# Substitutions in a minibinder against a Cystobacterineae STAS domain-containing protein

Target, a STAS domain-containing protein from Cystobacterineae: MNQVLEVRRGAASALAGAGRVETLMLEGELSEQDLLTLCDELSQRMHRGLRQVVLDLSEVGHLNYKGVKPLMARAEAFRRTGGDLKLSGLSPYLAAIFRAAGAHDAFEIYPHMNDARAAFGLARAPFV

Starting minibinder, 92 residues: SLEEIAEKIFGMSKKEAIKVVARLAMKFTDEEFQEFEKIVLDKANEFLRKGEEKRFEVALLVYKILAGLDVEDPDLMDEALEEIYEELKREQ

Here is the predicted structure of the unmutated complex.
């Protein structure tokens, strides 16, 4: 009976030790209410232990600029827990919306979601 | 020049000014953005001193957008941004 006992031991330990990054991929046109609902969901996940979030906007064509400041407040809340909320995939148009809302320097913004995910790992051991 | 661009904007309606600024923000480098913001602030102060109230109101609006400050009419801002989004879609 040489079963999976060795596999289970290694896998469970590795998952428990990893810094978890959640990526949320958004799409379409986001209303102010859509962004407020997103902020509420992020708050719930933060209270359950989520610390490191990437919001990917590569499939978002438009968003209501009035929802940007609530999102800034949410990122600040993650930072107070020692985490962050990073963005990826902003078009030039979306970047202009964020700037108009006073959020030009409010987020770490990356070209692609994998860049944002990797940024959470840069403070750890280097990769080759 | 950035000064010539600014002068054209100050003669526009508020809605048109927002739309032009949004398009410029898509194209500006950070350095051009900072220079433009300074030009707009300087011109806003000039219009205030000279009593050019209409141009002052547009220049102040543009400055608030560039500086990320709250605008007085956020519904107009939202309306203008939706119009520019629809225009950008038709240009694809």
């Amino acid at each position: 009976m040489n079963q999976v006992l060795e596999v289970r031991r290694g896998a469970a330990s590795a998952l428990a030790g990893a810094g978890r990054v959640e990526t949320l991929m958004l799409e379409g046109e986001l209303s102010e209410q859509d962004l407020l609902t997103l902020c509420d969901e992020l708050s719930q996940r933060m209270h359950r232990g989520l610390r490191q979030v990437v919001l990917d906007l590569s499939e978002v064509g438009h968003l209501n600029y009035k929802g940007v400041k609530p999102l800034m407040a949410r990122a600040e809340a993650f930072r107070r827990t020692g985490g962050d909320l990073k963005l990826s995939g902003l078009s030039p148009y979306l970047a202009a919306i964020f700037r108009a809302a006073g959020a030009h320097d409010a987020f770490e913004i990356y070209p692609h979601m994998n860049d944002a995910r990797a940024a959470f790992g840069l403070a750890r051991a280097p990769f080759v | 020049s950035l000064e010539e661009i600014a002068e054209k904007i100050f003669g526009m309606s508020k809605k048109e000014a927002i739309k032009v600024v949004a398009r410029l923000a898509m194209k500006f480098t950070d350095e051009e953005f900072q220079e433009f913001e300074k030009i707009v602030l300087d011109k806003a102060n000039e219009f205030l001193r000279k009593g050019e109230e209409k141009r002052f109101e547009v220049a102040l609006l543009v400055y608030k957008i560039l500086a990320g400050l709250d605008v007085e009419d956020p519904d107009l801002m939202d309306e203008a941004l939706e119009e520019i989004y629809e225009e950008l879609k038709r240009e694809q």

The target site included two tyrosines, Tyr65 and Tyr93, and a nonpolar helical surface formed by Pro92, Ala96, Ile97 and Ala100. Its charged residues were Glu29, Lys66, Lys69 and Arg99. The starting binder made most of its contacts through helix 5, with others from helices 2, 3 and 4 and a loop.

All structures and binding effects described here were computed, and none is an experimental finding. Each step was made on the running best, initially the starting design, and compared with it.

## Step 1: p.Asp75Glu + p.Tyr85Ile

Swapped into the starting design, p.Asp75Glu + p.Tyr85Ile greatly impaired predicted binding and was not kept. In binder helix 5, Asp75 had formed a salt bridge with target Lys66, while Tyr85 had hydrogen-bonded to target Glu29 and rested against Glu29, Gly61, His62 and Tyr93. The variant could not be placed reliably on the target. Isoleucine lacks both the ring and the hydroxyl of tyrosine, a plausible cost, although the longer acid at position 75 may also have contributed.

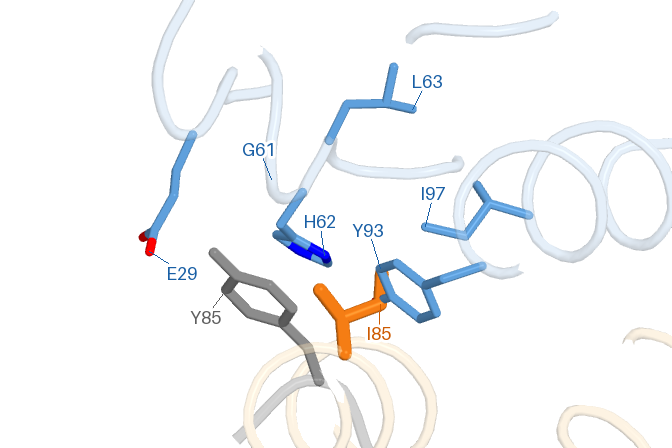
Binder p.Tyr85Ile laid onto the earlier pose, with the old side chain gray, the new one orange, and target residues including Glu29, His62 and Tyr93 blue. In every panel, a dashed line is a polar contact in that particular model; some don't hold up in repeat predictions, and the text doesn't count them.

## Step 2: p.Asp30Ser + p.Lys89Arg

The verdict on p.Asp30Ser + p.Lys89Arg was a severely impaired binder in the prediction, and the starting design stood. Binder Asp30 in helix 3 had paired with target Arg99, and binder Lys89 in helix 5 with target Glu29. No dependable complex emerged. Serine removed a charge whereas arginine preserved one, which suggested position 30 as the likelier cause without isolating it.

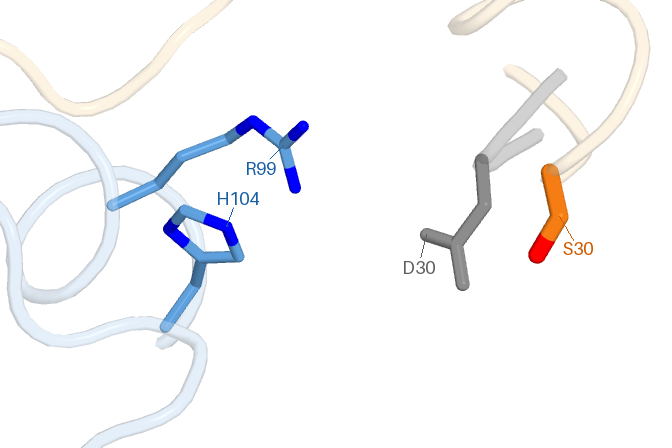
Binder p.Asp30Ser with target Arg99 and His104.

## Step 3: p.Tyr85Ser + p.Leu88Met

Introducing p.Tyr85Ser + p.Leu88Met gave a steep decline in computed binding, and the pair was dropped. Both original helix 5 residues had leaned on target Tyr93, and the contacts of their replacements were uncertain. Serine retains a hydroxyl but was probably too short to reach target Glu29 or fill the space of the ring. The effect of the more flexible methionine could not be separated.

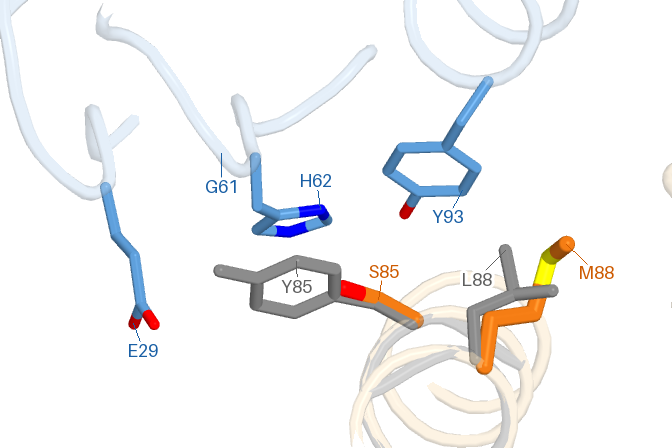
Binder p.Tyr85Ser + p.Leu88Met laid onto the earlier pose, with target Glu29, Gly61, His62 and Tyr93.

## Step 4: p.Ile65Ala + p.Asp70Asn

Built from the running best, p.Ile65Ala + p.Asp70Asn was predicted to be much the weaker binder and was discarded. Binder Ile65 in helix 4 had contacted target Ala100, and the binder's loop residue Asp70 had formed a salt bridge with target Lys69. The variant's position on the target was unresolved. Either the reduced nonpolar bulk or the neutralized charge could have been responsible.

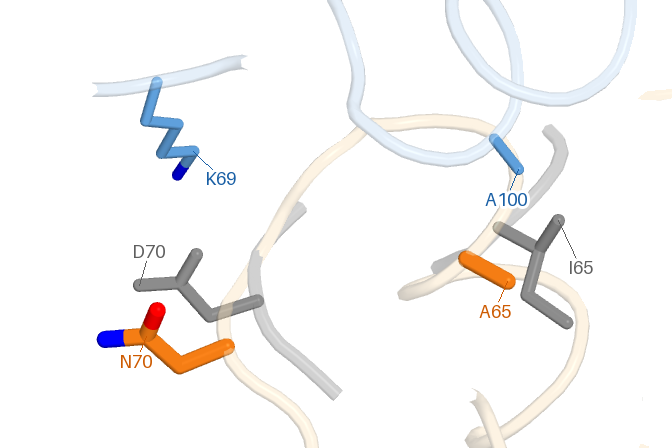
Binder p.Ile65Ala + p.Asp70Asn with target Lys69 and Ala100.

## Step 5: p.Asp78Phe + p.Leu81Lys

Modelling p.Asp78Phe + p.Leu81Lys suggested far poorer binding, so neither substitution was retained. In binder helix 5, Asp78 had hydrogen-bonded to target Asn64 and lain against Tyr65 and Lys66. Binder Leu81 had packed against target Tyr65 and shared a backbone hydrogen bond with Tyr93. With no trustworthy model of the new complex, the likely costs were a lost polar partner and a lysine charge in a largely nonpolar setting.

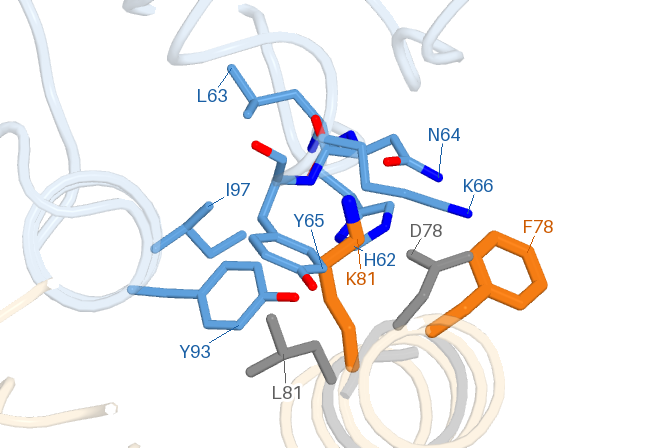
Binder p.Asp78Phe + p.Leu81Lys laid onto the earlier pose, with target residues including Asn64, Tyr65, Lys66 and Tyr93.

## Step 6: p.Ala22Pro + p.Pro74Leu

The predicted grip of p.Ala22Pro + p.Pro74Leu was much looser, and the starting design again stood. Binder Ala22 had only grazed target Ala96, as binder Pro74 had target Tyr65 and Lys66. These marginal contacts explained little, and the variant had no well-defined binding mode. The cause may have been structural, since proline can disrupt a helix such as helix 2 but often suits a first turn, as in helix 5.

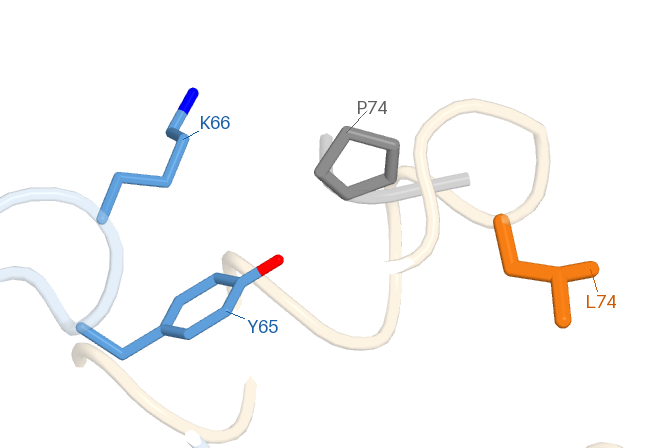
Binder p.Pro74Leu laid onto the earlier pose, with target Tyr65 and Lys66.

## Step 7: p.Asp30Glu

Swapped into the running best, p.Asp30Glu greatly boosted predicted binding and was carried forward. Binder residue 30 formed a salt bridge with target Arg99 both before and after. The extra methylene of glutamate may have let the charges meet with less strain. Helix 5 contacts also shifted: binder Pro74 settled against target Lys66, and binder Asp78 exchanged its packing against target Tyr65 for a hydrogen bond to that residue's backbone.

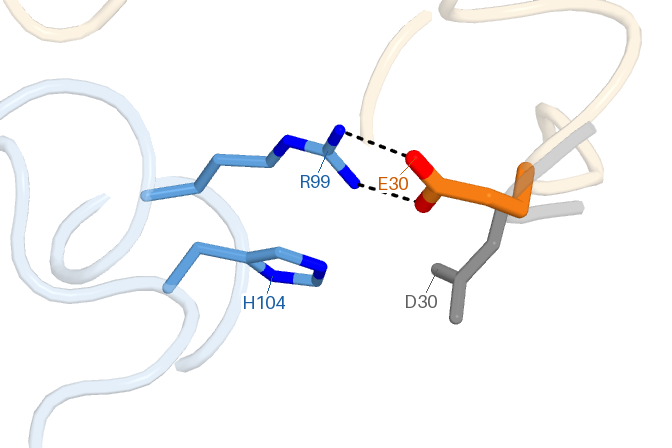
Binder p.Asp30Glu with target Arg99 and His104.

## Step 8: p.Phe33His + p.Ile84Val

For p.Phe33His + p.Ile84Val, the computed verdict was an improved binder, which became the running best. In binder helix 3, His33 lay against target Arg99 as phenylalanine had and added a hydrogen bond to it. In binder helix 5, the smaller Val84 only brushed target Tyr93, where isoleucine had packed. A ring able to accept a hydrogen bond plausibly suited the arginine, but neither substitution was tested alone.

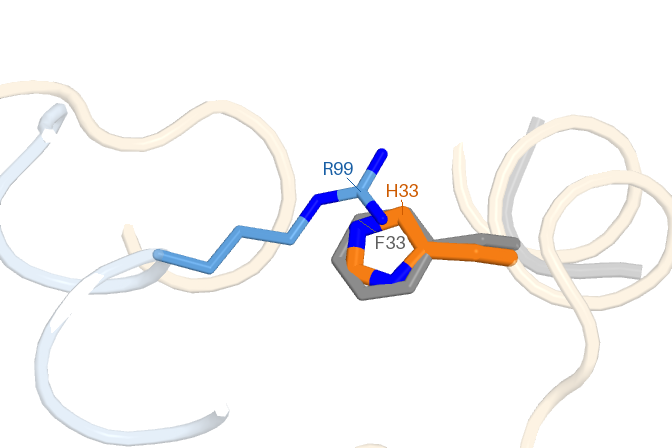
Binder p.Phe33His with target Arg99.

## Step 9: p.His33Glu + p.Met77Leu

Introducing p.His33Glu + p.Met77Leu brought a large decline in expected binding, and both were set aside. Binder His33 had engaged target Arg99, and Met77 in helix 5 had contacted target Tyr65. New contacts could not be assigned. Although glutamate complements arginine in charge, it lacks a flat packing face and might have repelled binder Glu30. Branched leucine might equally have fitted the tyrosine less well than methionine.

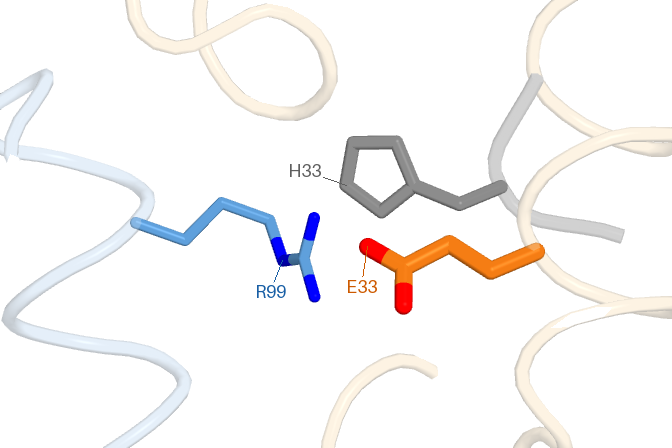
Binder p.His33Glu with target Arg99.

## Step 10: p.Met26Trp + p.Gln34Asp

The p.Met26Trp + p.Gln34Asp variant was modelled as far weaker than the running best and was not adopted. Binder Met26 in helix 2 had nestled against target Pro92 and Tyr93, while Gln34 in helix 3 had scarcely reached target Arg99. No reliable arrangement was obtained. Tryptophan may have been too bulky, although an effect of the added acid could not be excluded.

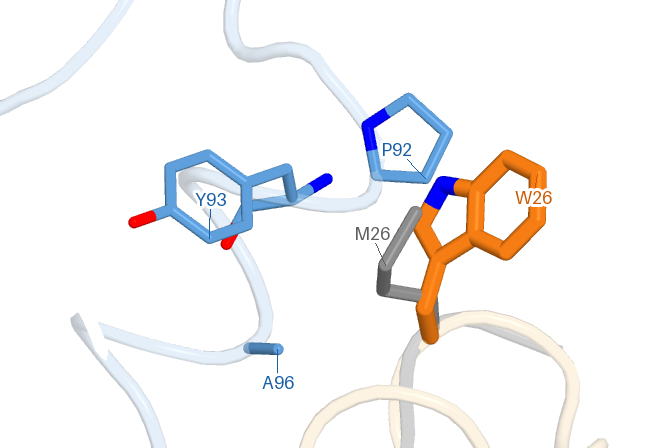
Binder p.Met26Trp laid onto the earlier pose, with target Pro92, Tyr93 and Ala96.

## Step 11: p.Asp70Pro

Modelling p.Asp70Pro suggested much poorer binding, so aspartate stayed. The substitution removed the binder loop's charged partner for target Lys69, and the variant could not be positioned with confidence. Proline also restricts the backbone, so a distorted loop may have mattered in addition to the missing salt bridge.

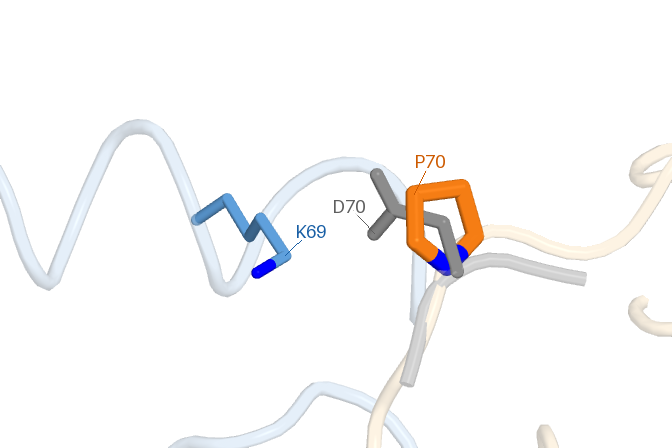
Binder p.Asp70Pro with target Lys69.

## Step 12: p.Gly11Lys + p.Ala22Met

The computed grip of p.Gly11Lys + p.Ala22Met was tighter, and the variant became the running best. Whereas binder Ala22 had hardly met target Ala96, Met22 extended across target Ala96, Ile97 and Ala100. Covering this nonpolar patch was a plausible source of the gain. Binder position 11 made no consistent target contact in either form, though lysine may have stabilized helix 1 relative to glycine.

Elsewhere, binder Glu82 lost contact with target His62. Target Glu29 lost both its salt bridge with binder Lys89 and its unfavorable proximity to binder Glu86.

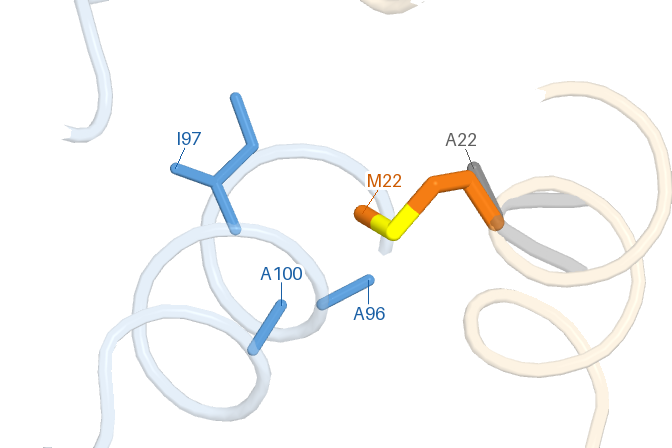
Binder p.Ala22Met with target Ala96, Ile97 and Ala100.

## Step 13: p.Lys54Glu

Swapped into the running best, p.Lys54Glu left predicted binding about the same and was not carried forward. Neither residue at this position in binder helix 4 made a persistent target contact, which probably explained why a charge reversal was tolerated.

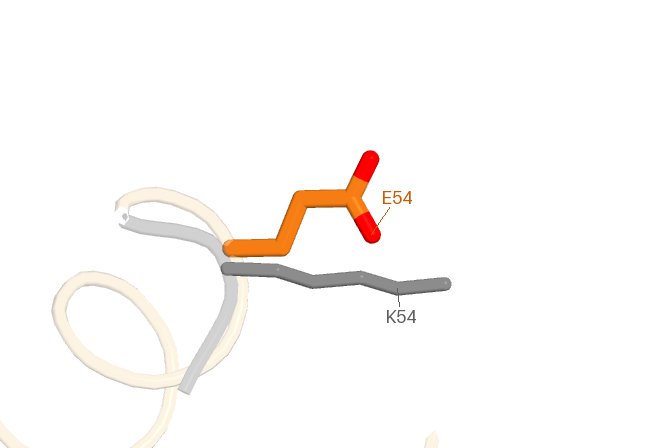
Binder p.Lys54Glu, with no target residue close enough to be drawn.

## Step 14: p.Met22Ser

The predicted verdict on p.Met22Ser was an impaired binder, and methionine was retained. Small, polar Ser22 only skimmed target Ala96 and gave up the contacts with Ile97 and Ala100. The salt bridge between binder Lys89 and target Glu29 returned but did not compensate. Because binder Lys11 was unchanged, this step supported a contribution from Met22 itself.

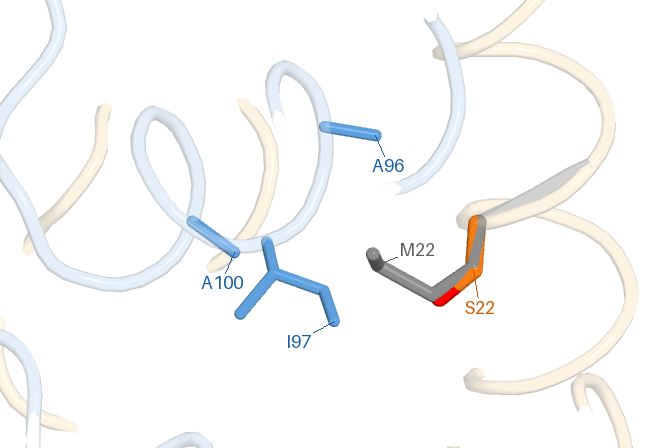
Binder p.Met22Ser with target Ala96, Ile97 and Ala100.

## Step 15: p.Asp70Ile + p.Leu81Tyr

Introducing p.Asp70Ile + p.Leu81Tyr gave a decline in modelled binding, leaving the running best unchanged. Binder Ile70 made only glancing contact with target Lys69 in place of the salt bridge. Binder Tyr81 kept leucine's interactions with target Tyr65 and Tyr93 and also reached Ile97.

Other contacts rearranged, perhaps to accommodate the ring. Binder Met22 traded target Ala100 for Tyr93, and binder Asp78 and Val84 lost their packing against target Lys66 and Tyr93, respectively. Binder Glu82 regained target His62, while binder Glu86 again approached the like-charged target Glu29. The decline was milder than with p.Asp70Pro, consistent with an extra backbone penalty for proline, although Tyr81 complicated the comparison.

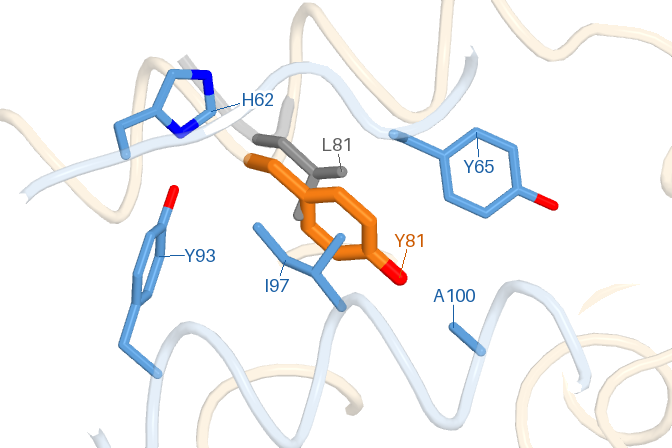
Binder p.Leu81Tyr with target residues including Tyr65, Tyr93 and Ile97.

## Step 16: p.Glu30Trp + p.Asp78Tyr

Built from the running best, p.Glu30Trp + p.Asp78Tyr was computed to be the weaker binder by a wide margin and was rejected. Binder Trp30 lay against target His104 instead of pairing with Arg99, which also lost its hydrogen bond to binder His33. Binder Tyr78 contacted target Asn64, whereas Asp78 had by then been packing against Tyr65 and Lys66 and forming a salt bridge with the latter. The new aromatic contacts apparently could not replace the charge pairing.

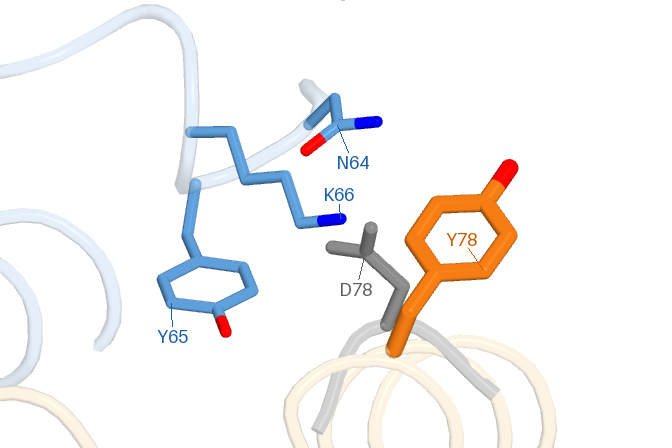
Binder p.Asp78Tyr with target Asn64, Tyr65 and Lys66.

## Step 17: p.His33Ala + p.Ile65Glu

Modelling p.His33Ala + p.Ile65Glu suggested far poorer binding, and the pair was not kept. No credible complex was found. Alanine could supply neither the ring nor the hydrogen bond that binder His33 had offered target Arg99. Binder Ile65 had been only lightly in contact with target Arg99 and Ala100, but a charge there might have been poorly accommodated or have disturbed the binder's own packing.

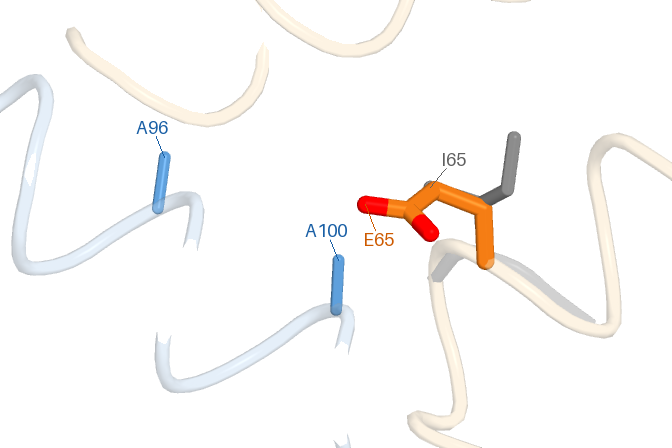
Binder p.Ile65Glu laid onto the earlier pose, with target Ala96 and Ala100.

## Final design: p.Gly11Lys + p.Ala22Met + p.Asp30Glu + p.Phe33His + p.Ile84Val

The overall best was the step 12 variant. It was predicted to bind far better than the starting design, and its interface was modelled with confidence.

Final sequence: SLEEIAEKIFKMSKKEAIKVVMRLAMKFTEEEHQEFEKIVLDKANEFLRKGEEKRFEVALLVYKILAGLDVEDPDLMDEALEEVYEELKREQ

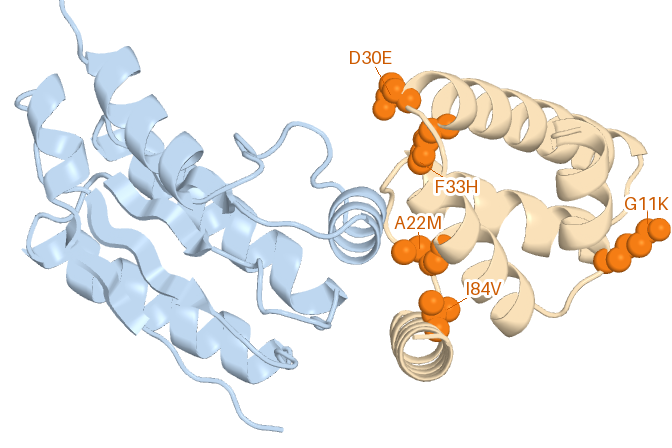
The final complex, with the target pale blue, the binder pale orange, and side chains that differ from the start as orange spheres.

## What the predictions favored

The predictions favored acidic binder residues opposite the target's basic ones: Glu30 at Arg99, Asp70 at Lys69, and Asp75 and Asp78 at Lys66. Reach appeared to matter as well as charge, since glutamate at position 30 far outperformed aspartate. Binder His33 gave target Arg99 both a ring and a hydrogen bond, although its benefit was seen only together with Val84.

For the nonpolar surface, they favored binder Met22 over target Ala96, Ile97 and Ala100, and binder Met26 against target Pro92 and Tyr93. In the final model, binder Met77 and Leu81 covered target Tyr65, while binder Val84, Tyr85 and Leu88 packed against target Tyr93. Binder Tyr85 also hydrogen-bonded to target Glu29.

Single substitutions argued against serine at binder position 22 and proline at 70. Paired substitutions argued, less specifically, against removing interface acids, shortening Tyr85, losing the ring at 33, adding proline to helix 2, placing charges at 65 or 81, and putting bulky aromatics at 26, 30, 78 or 81.